# Designing a nanobody for the acidic strand of a GreA/GreB family protein

The most distinctive residue of this site is a strand glutamate, with a second glutamate close enough for one binder arginine to pair with both. Around this acidic patch lie a lysine-bearing loop and a helix rich in phenylalanine. The target is a GreA/GreB family elongation factor from Pedobacter, possibly one domain of it, and the binder is a nanobody. Both the structures and the outcomes here were computed; no affinity was measured.

Target sequence: MEIIFKLNFITFIMTTQETKKQIILTTGMFDILKDQIRRKKINPKNEGQIVSELRTAKQVNRRDLPANIVDVYKKVVVREINSGEALTYLFVPANVARAKHGTISILSEVGLALLGHEVDSIIEWHTEEGEKAFRIEEVSDL
Starting nanobody: EVQLVESGGGVVQPGGSLRLSCVASRILVSRSIMAWYRQTPGNQRDWLATILRRGSIHYADSVKGRFTVSRDNAKNTVYLQMNSLRPEDTALYYCRDSRSGYWGQGTLVTVSS

Backbone model:
């Protein structure tokens, strides 16, 4: 029966997902982002988006951060939508980022674009080459 | 609060077609990145297609050539035209405004004989 099938799908969704989606940040990362904004460390073209996301962000402690959320110490694969190119980022705290080791700061422009978002999110971001759009394909632990 | 309401789901035979609608309020679809997803029980939501603010449209390989996204800015609505439907397309279909992260309630598509 279609009604019973639809109810089963709705029940599944309600038990596995919230009806409203927000970026999810650890309390520590939330504070770091506020400090970056206060100290004017954010590219002005992207600051409004970051401020808006921070205003509604869900704050959690680290043990409660879902595994599919972008944060420090994550391998993140994104797909640039126009080109179809996959890009891999190994996000770490800014003070330990080393290009020769393939790591990048979570506070880099791309890190700030993706921070707190879940797998399959589509993110639009201003880069030096213009506005780009990315889909997050993978988030896994380093 | 952003609201997204999907509609147009139903039961269709293999090879059939359906057109899904996503009506938005409190955002302008013309100024948003809108996307379609689907989900079956026990699985993550699968991305299907995205329409960018400037109107370019991108599809997952699994639906490319069969599904078409469009939008009507006057009705603040995004559509998903689904053709050549297969049993594996049976799912709950969602639209999403990517910037705010809001989801709609979903509309059920069942493809069976």
């Amino acid at each position: 029966m279609e009604i019973i099938f639809k109810l089963n799908f709705i029940t599944f969704i309600m038990t596995t997902q919230e009806t409203k989606k927000q970026i999810i940040l650890t309390t520590g990362m939330f504070d770091i982002l506020k400090d970056q904004i206060r100290r004017k460390k954010i590219n002005p073209k992207n600051e409004g988006q970051i401020v808006s996301e921070l205003r509604t962000a869900k704050q959690v402690n680290r043990r409660d951060l879902p595994a599919n959320i972008v944060d420090v110490y994550k391998k993140v694969v994104v797909r640039e939508i126009n080109s179809g190119e996959a890009l891999t980022y190994l996000f770490v705290p800014a003070n330990v980022a080393r290009a020769k080791h393939g790591t990048i700061s979570i506070l880099s422009e791309v890190g700030l674009a993706l921070l707190g978002h879940e797998v399959d999110s589509i993110i639009e971001w201003h880069t030096e080459e213009g506005e780009k759009a990315f889909r997050i394909e993978e988030v896994s632990d380093l | 609060e952003v609201q997204l309401v999907e509609s147009g789901g139903g039961v269709v035979q293999p090879g059939g077609s359906l057109r899904l609608s996503c009506v938005a309020s409190r955002i302008l679809v013309s100024r948003s990145i809108m996307a379609w997803y689907r989900q079956t029980p026990g699985n993550q939501r699968d991305w299907l297609a995205t329409i960018l603010r400037r109107g370019s449209i991108h599809y997952a390989d699994s639906v490319k050539g069969r599904f078409t996204v469009s939008r009507d800015n006057a009705k603040n609505t995004v559509y998903l035209q689904m053709n050549s439907l297969r049993p594996e397309d049976t799912a709950l279909y969602y639209c999403r405004d990517s910037r705010s992260g809001y989801w709609g309630q979903g509309t059920l598509v069942t493809v069976s004989s």

Numbering is sequential along each chain, not an antibody scheme. The key glutamate is target Glu124, and its partner is Glu131. In the starting model, binder Arg53 formed salt bridges with both, while framework residues covered target Phe9, Phe12 and Ile13.

## The Lys21 loop and the acidic strand

Trial 1 was R96E, in CDR3. Arg96 had made only slight contact with target Lys21 and Ser121. Against the target, the R96E form was predicted to perform worse than the parent, which was kept. The model gave no reliable placement for Glu96. An acid might have suited Lys21, but Glu118 and Asp120 are also nearby and may have disfavored it.

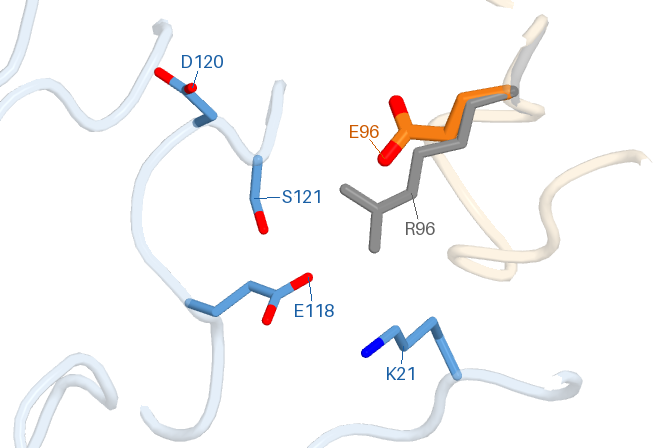
R96E laid onto the parent's pose, with the old side chain gray, the new one orange and target Lys21, Glu118, Asp120 and Ser121 blue. The close-ups each come from a single predicted structure, whose polar contacts are dashed; the text counts only contacts that most of the models share.

Trial 2 combined R53N + H58F + G101L. In CDR2, Arg53 held Glu124 and Glu131, and His58 hydrogen-bonded to the backbone of Ile81 while resting against Ile81 and Asn82. In CDR3, Gly101 only grazed Lys21. The interface score for the trio was likely worse than the parent's, so none was carried forward. No dependable contacts could be read. Loss of Arg53's charge probably hurt, though the three effects cannot be separated.

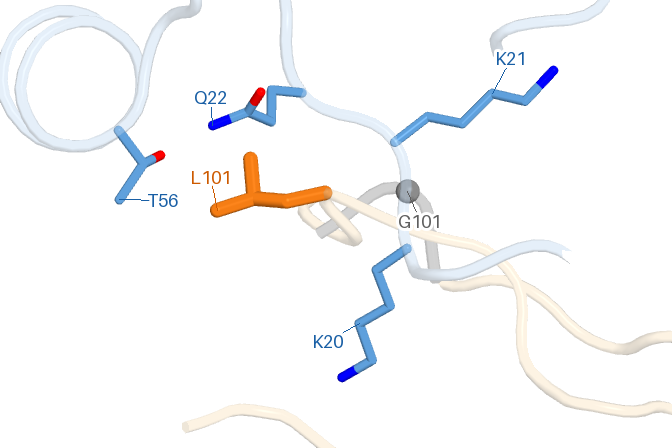
G101L beside target Lys20, Lys21, Gln22 and Thr56.

Trial 3 was I33V, in CDR1, where Ile33 lay against Glu124. The I33V mutant was predicted to bind the target more avidly than the parent, and Val33 was carried forward. It kept the Glu124 contact. Elsewhere, Ser98 gained contact and a hydrogen bond with Glu124, Gln105 gained a hydrogen bond to Gln17, and Thr50 lost its contact with Ile122. The new Ser98 bond may account for the gain.

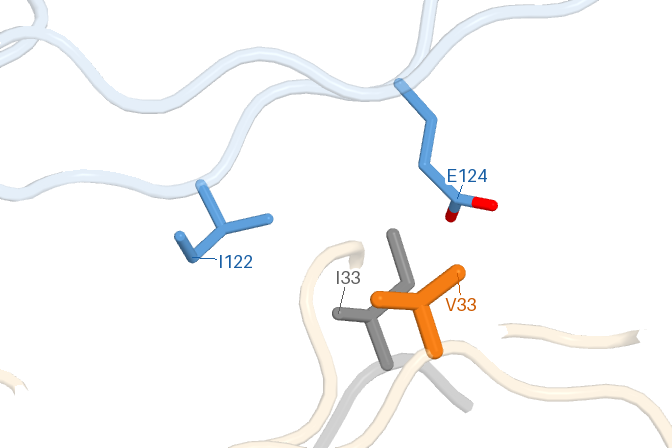
I33V beside target Ile122 and Glu124.

## The CDR2 edge and its CDR3 neighbors

Trial 4 was H58F on its own. His58 still touched Ile81 and hydrogen-bonded to its backbone. Under H58F, binding to the target was predicted to be far worse, and His58 stayed. The new pose was too uncertain to interpret, but phenylalanine's side chain cannot make that hydrogen bond, a likely part of the cost.

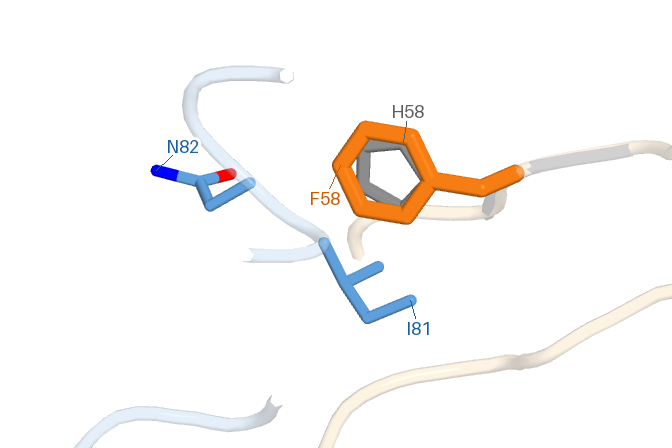
H58F laid onto the parent's pose, beside target Ile81 and Asn82.

Trial 5 combined R53Y + S56F + S98G. Arg53 bridged Glu124 and Glu131, Ser56 brushed Asn82, and Ser98 touched Ile122 and Glu124, with a hydrogen bond to the latter. The variant's engagement with the target likely faded sharply, and the parent was retained. No trustworthy interface emerged. Tyrosine lacks arginine's positive charge, which may have left the glutamates poorly matched, but the trio hides each share.

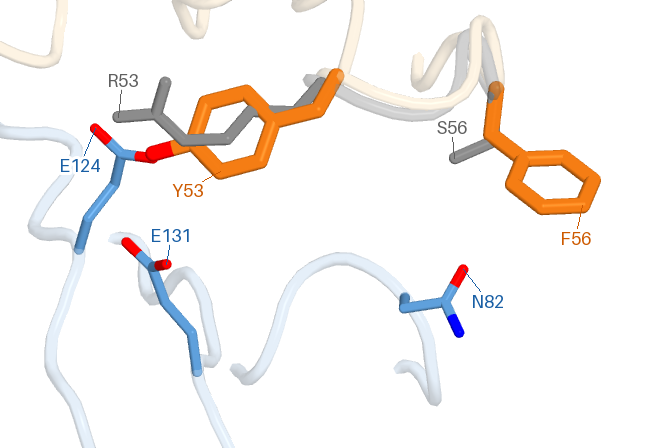
R53Y and S56F laid onto the parent's pose, beside target Asn82, Glu124 and Glu131.

Trial 6 combined R53S + S98F + Y102W. Arg53 and Ser98 had the same roles as before, and Tyr102 rested on Lys20. Against the target, this form was predicted to perform far worse than the parent, which stayed in place. Its contacts could not be assigned with confidence. Both the Arg53 charge and the Ser98 hydroxyl were removed, either of which could have mattered.

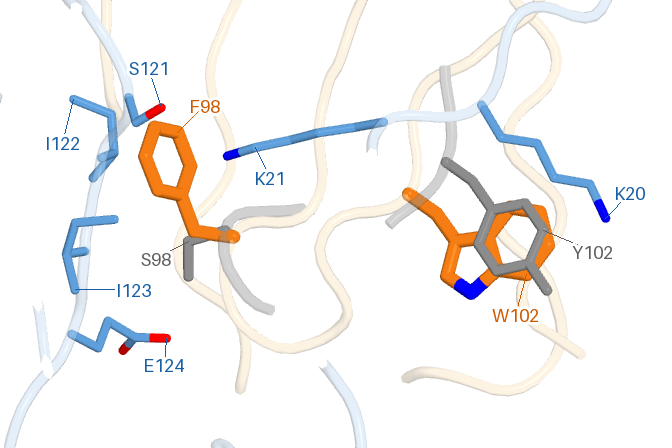
S98F and Y102W laid onto the parent's pose, beside target Lys20, Lys21, Ser121, Ile122, Ile123 and Glu124.

Trial 7 combined L52T + R96S + S98T. Leu52 sat against Ile81, Arg96 placed a positive charge near that of Lys21, and Ser98 held Glu124 and touched Ile122. The interface score for the trio was likely far better than the parent's, and all three replacements were carried forward. Ser96 now hydrogen-bonded to Lys21, Thr98 kept Ser98's contacts, and Thr52 made only light contact with Ile81 and Asn82. Gln44 gained a hydrogen bond to the backbone of Val119, and Thr50 gained contacts with Ile81 and Ile122, while Gln105 lost its contacts with Gln17. Relief of the repulsion at Lys21 may have helped, but the edits were not tested apart.

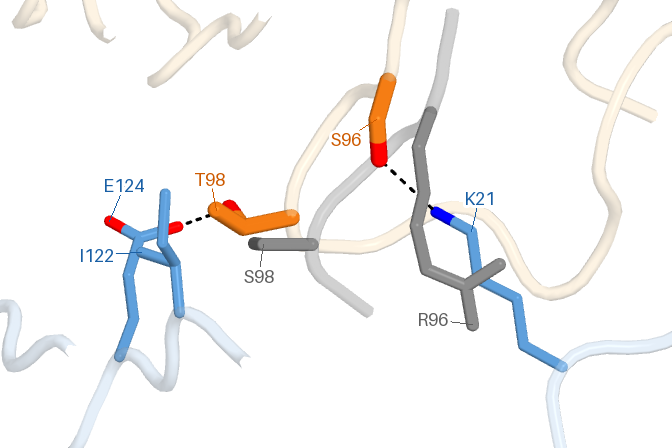
R96S and S98T beside target Lys21, Ile122 and Glu124.

## CDR3 over Ile122 and Glu124

Trial 8 combined S56K + H58R + T98V. Ser56 brushed Asn82, His58 bonded to the Ile81 backbone, and Thr98 both touched and hydrogen-bonded to Glu124. The mutant was predicted to bind the target far less avidly than the parent, so all three were dropped. The interface could not be modelled reliably. Valine is close to threonine in size but has no hydroxyl, so a lost Glu124 bond is one plausible contributor.

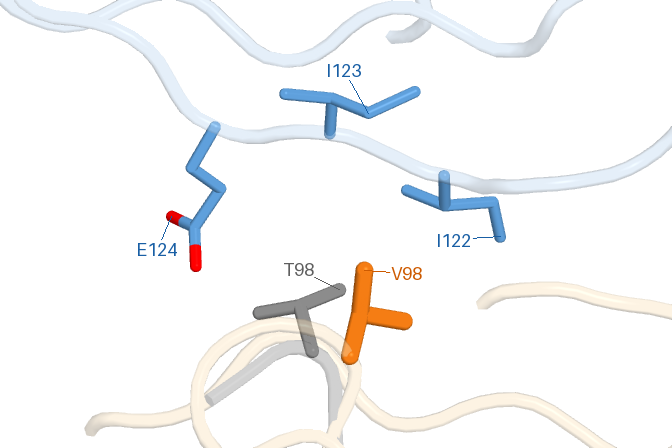
T98V laid onto the parent's pose, beside target Ile122, Ile123 and Glu124.

Trial 9 combined S96T + T98L + R99N. Ser96 hydrogen-bonded to Lys21, Thr98 to Glu124, and Arg99 formed salt bridges with Glu124 and Glu131. Under these replacements, binding was predicted to be far worse, and the parent was kept. No new contacts could be trusted. Neutral asparagine cannot replace arginine's salt bridges, though leucine at 98 may also have contributed.

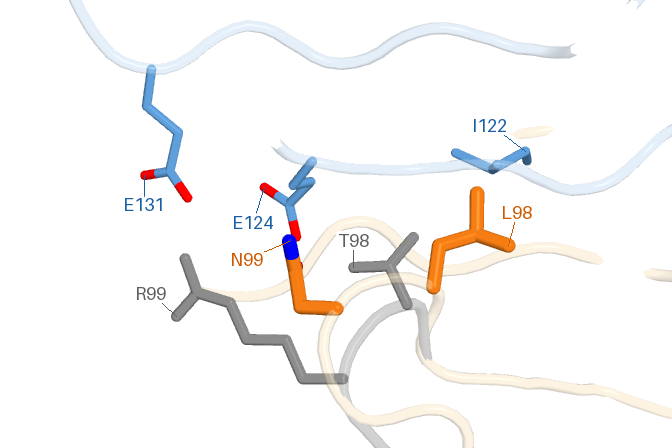
T98L and R99N laid onto the parent's pose, beside target Ile122, Glu124 and Glu131.

Trial 10 combined V33I + T98L + R99L. Val33 lay against Glu124, where Thr98 and Arg99 also made their polar contacts. The variant's engagement with the target likely faded sharply, and nothing was carried forward. The pose was again unreliable. Two leucines in place of polar or charged residues probably suited the acidic strand poorly.

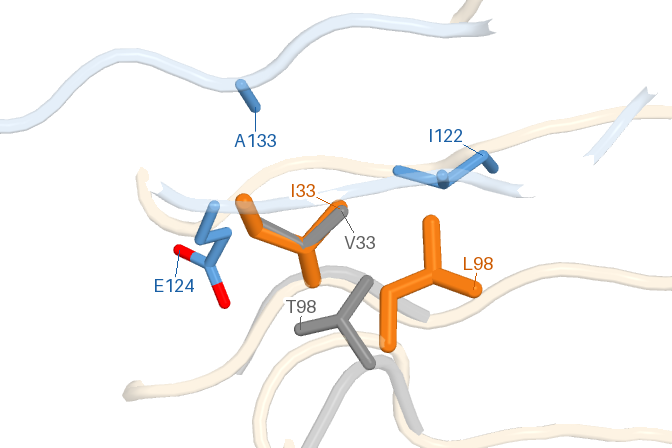
V33I and T98L laid onto the parent's pose, beside target Ile122, Glu124 and Ala133.

Trial 11 was S100N alone. Ser100 hydrogen-bonded to Lys21 through both its backbone and its side chain. Against the target, the S100N form was predicted to perform far worse than the parent, so Ser100 stayed. No clear contact pattern replaced the old one. Asparagine is also polar, so its larger size is the likelier problem.

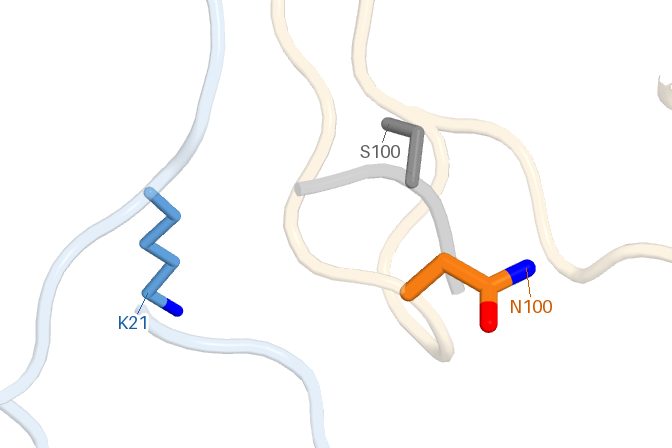
S100N beside target Lys21.

Trial 12 combined V33R + T50W + T98G. Val33 touched Glu124, Thr50 lay against Ile81 and Ile122, and Thr98 bonded to Glu124. The interface score for the trio was likely far worse than the parent's, which remained unchanged. The contacts were unresolved. Two much larger side chains may have crowded the site, but the trial cannot divide the blame.

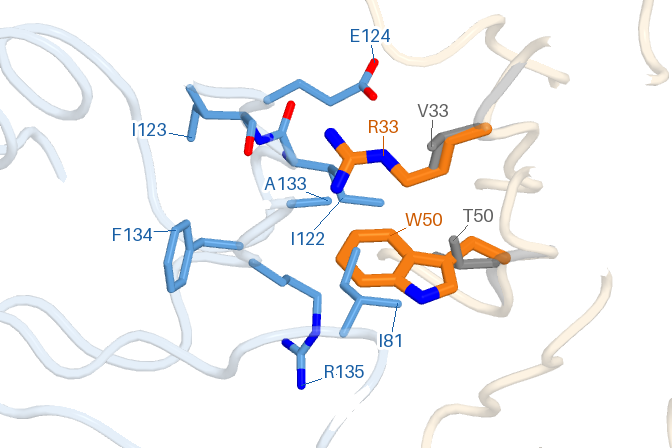
V33R and T50W laid onto the parent's pose, beside target Ile81, Ile122, Ile123, Glu124, Ala133, Phe134 and Arg135.

Trial 13 was V33I alone, restoring the starting residue where Val33 touched Glu124. The V33I mutant was predicted to bind the target more avidly than the parent, and Ile33 was carried forward. It kept the Glu124 contact, while Thr50 and His58 lost contacts with Ile81. These changes do not explain the gain. The reversal from trial 3 suggests that the better aliphatic residue depends on its surroundings, and trial 10's loss cannot be pinned on Ile33 alone.

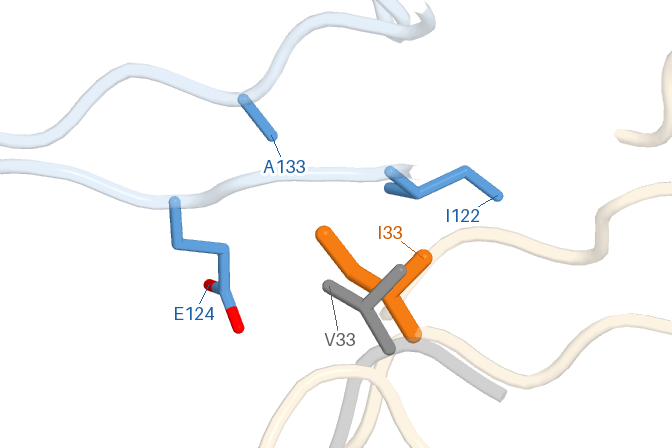
V33I beside target Ile122, Glu124 and Ala133.

## CDR3 along the lysine loop

Trial 14 was G101Q. Gly101 formed a backbone-to-backbone hydrogen bond with Lys21. Under G101Q, binding to the target was predicted to be essentially unaffected, and Gly101 was kept. Gln101 preserved that bond and added one to target Ser52. The extra polar contact apparently brought little net benefit.

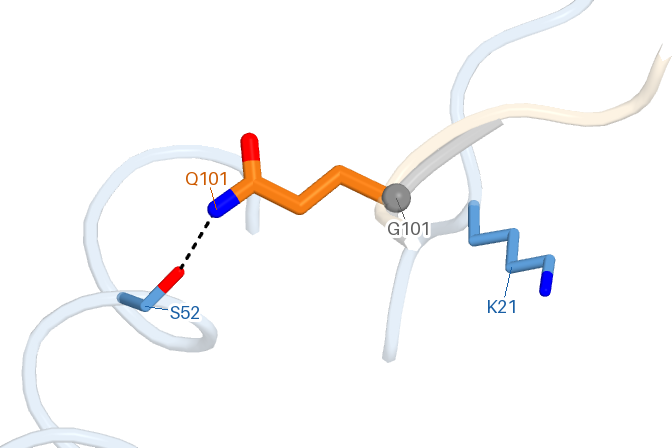
G101Q beside target Lys21 and Ser52.

Trial 15 was Y102E, replacing the tyrosine that rested on Lys20. The variant's engagement with the target likely faded sharply, and Tyr102 stayed. Glu102 still touched Lys20 and gained a salt bridge to it, and Arg53 regained one to Glu131. However, Ser100 lost both hydrogen bonds to Lys21, and Gln44 lost its bond to the Val119 backbone. Those losses may have outweighed the new charge pairs.

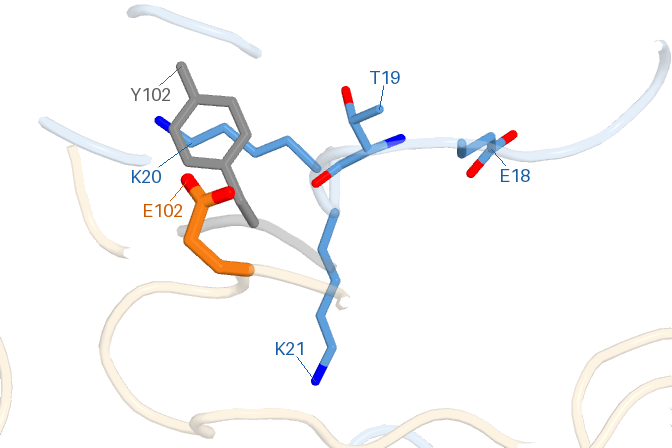
Y102E beside target Glu18, Thr19, Lys20 and Lys21.

Trial 16 was Y102H, at the same Lys20 contact. Against the target, the Y102H form was predicted to perform far worse than the parent, and Tyr102 was kept again. His102 still lay against Lys20, but Ser100 once more lost both bonds to Lys21, the likeliest reason visible in the model.

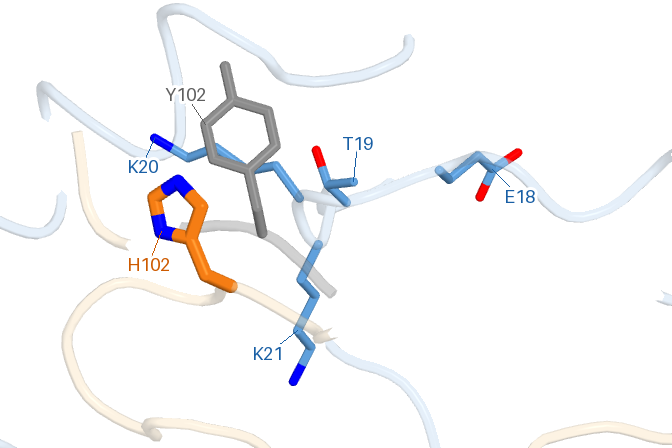
Y102H beside target Glu18, Thr19, Lys20 and Lys21.

Trial 17 was D97E. The backbone of Asp97 hydrogen-bonded to Lys21. The interface score for D97E was likely far worse than the parent's, so Asp97 stayed. Glu97 lost that bond and brought its negative charge near Glu124. Bonds from Ser96 and the Ser100 backbone to Lys21, and from Gln44 to Val119, also disappeared. Repulsion from Glu124 probably contributed.

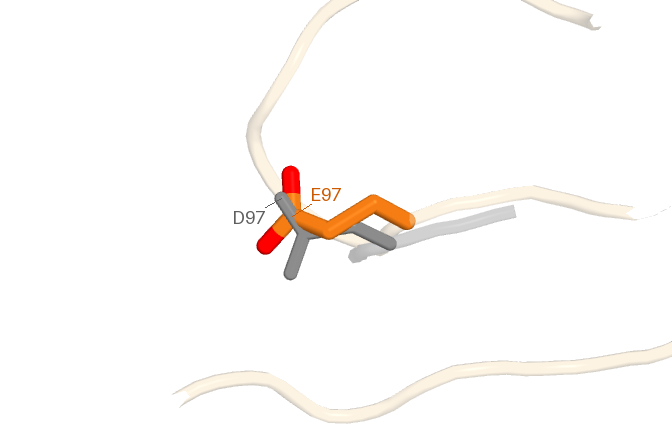
D97E, with no target residue close enough to be drawn.

The best design was therefore the parent left by trial 13. It differs from the start by L52T + R96S + S98T, with Ile33 restored, and was predicted to be far better than the start.

Best design: EVQLVESGGGVVQPGGSLRLSCVASRILVSRSIMAWYRQTPGNQRDWLATITRRGSIHYADSVKGRFTVSRDNAKNTVYLQMNSLRPEDTALYYCSDTRSGYWGQGTLVTVSS

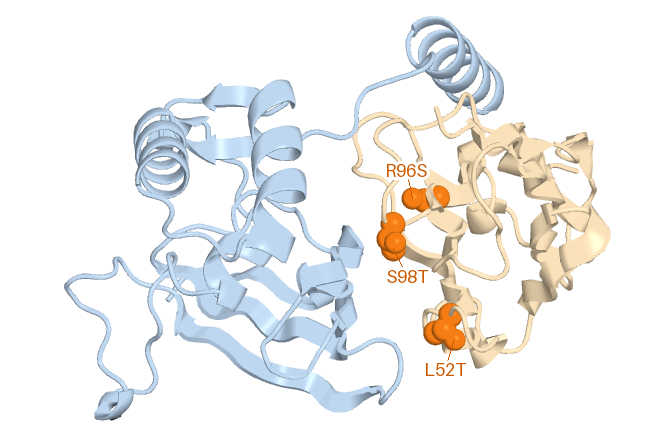
The whole final complex, with the target pale blue, the binder pale orange and the side chains that differ from the start as orange spheres.

## What this target wants from a binder

The predictions favor positive charge facing Glu124 and Glu131. Arg53 and Arg99 supply it, and every trial that removed either one fared worse, though always alongside other edits. Position 98 favors a small hydroxyl residue, serine or threonine, that can bond to Glu124. Glycine, valine, leucine and phenylalanine there appeared only in losing combinations. Position 33 accepts valine or isoleucine, depending on context.

Near Lys21, the predictions favor a compact, polar CDR3: Ser96, Asp97 and Ser100. Single replacements argue against glutamate at 97 and asparagine at 100. Glutamate at 96 also fared worse in the starting design, so opposite charge alone is not a safe guide. Tyr102 should stay, since neither histidine nor glutamate could stand in for it, even with Lys20 still in contact. Position 101 tolerates glutamine as well as glycine.

At the CDR2 edge, His58 is favored for its bond to the Ile81 backbone, and phenylalanine there is best avoided. Thr52 belongs to a successful trio, but its own value is unknown. The framework contacts with Phe9, Phe12 and Ile13 were never tested, so keeping them is a cautious default.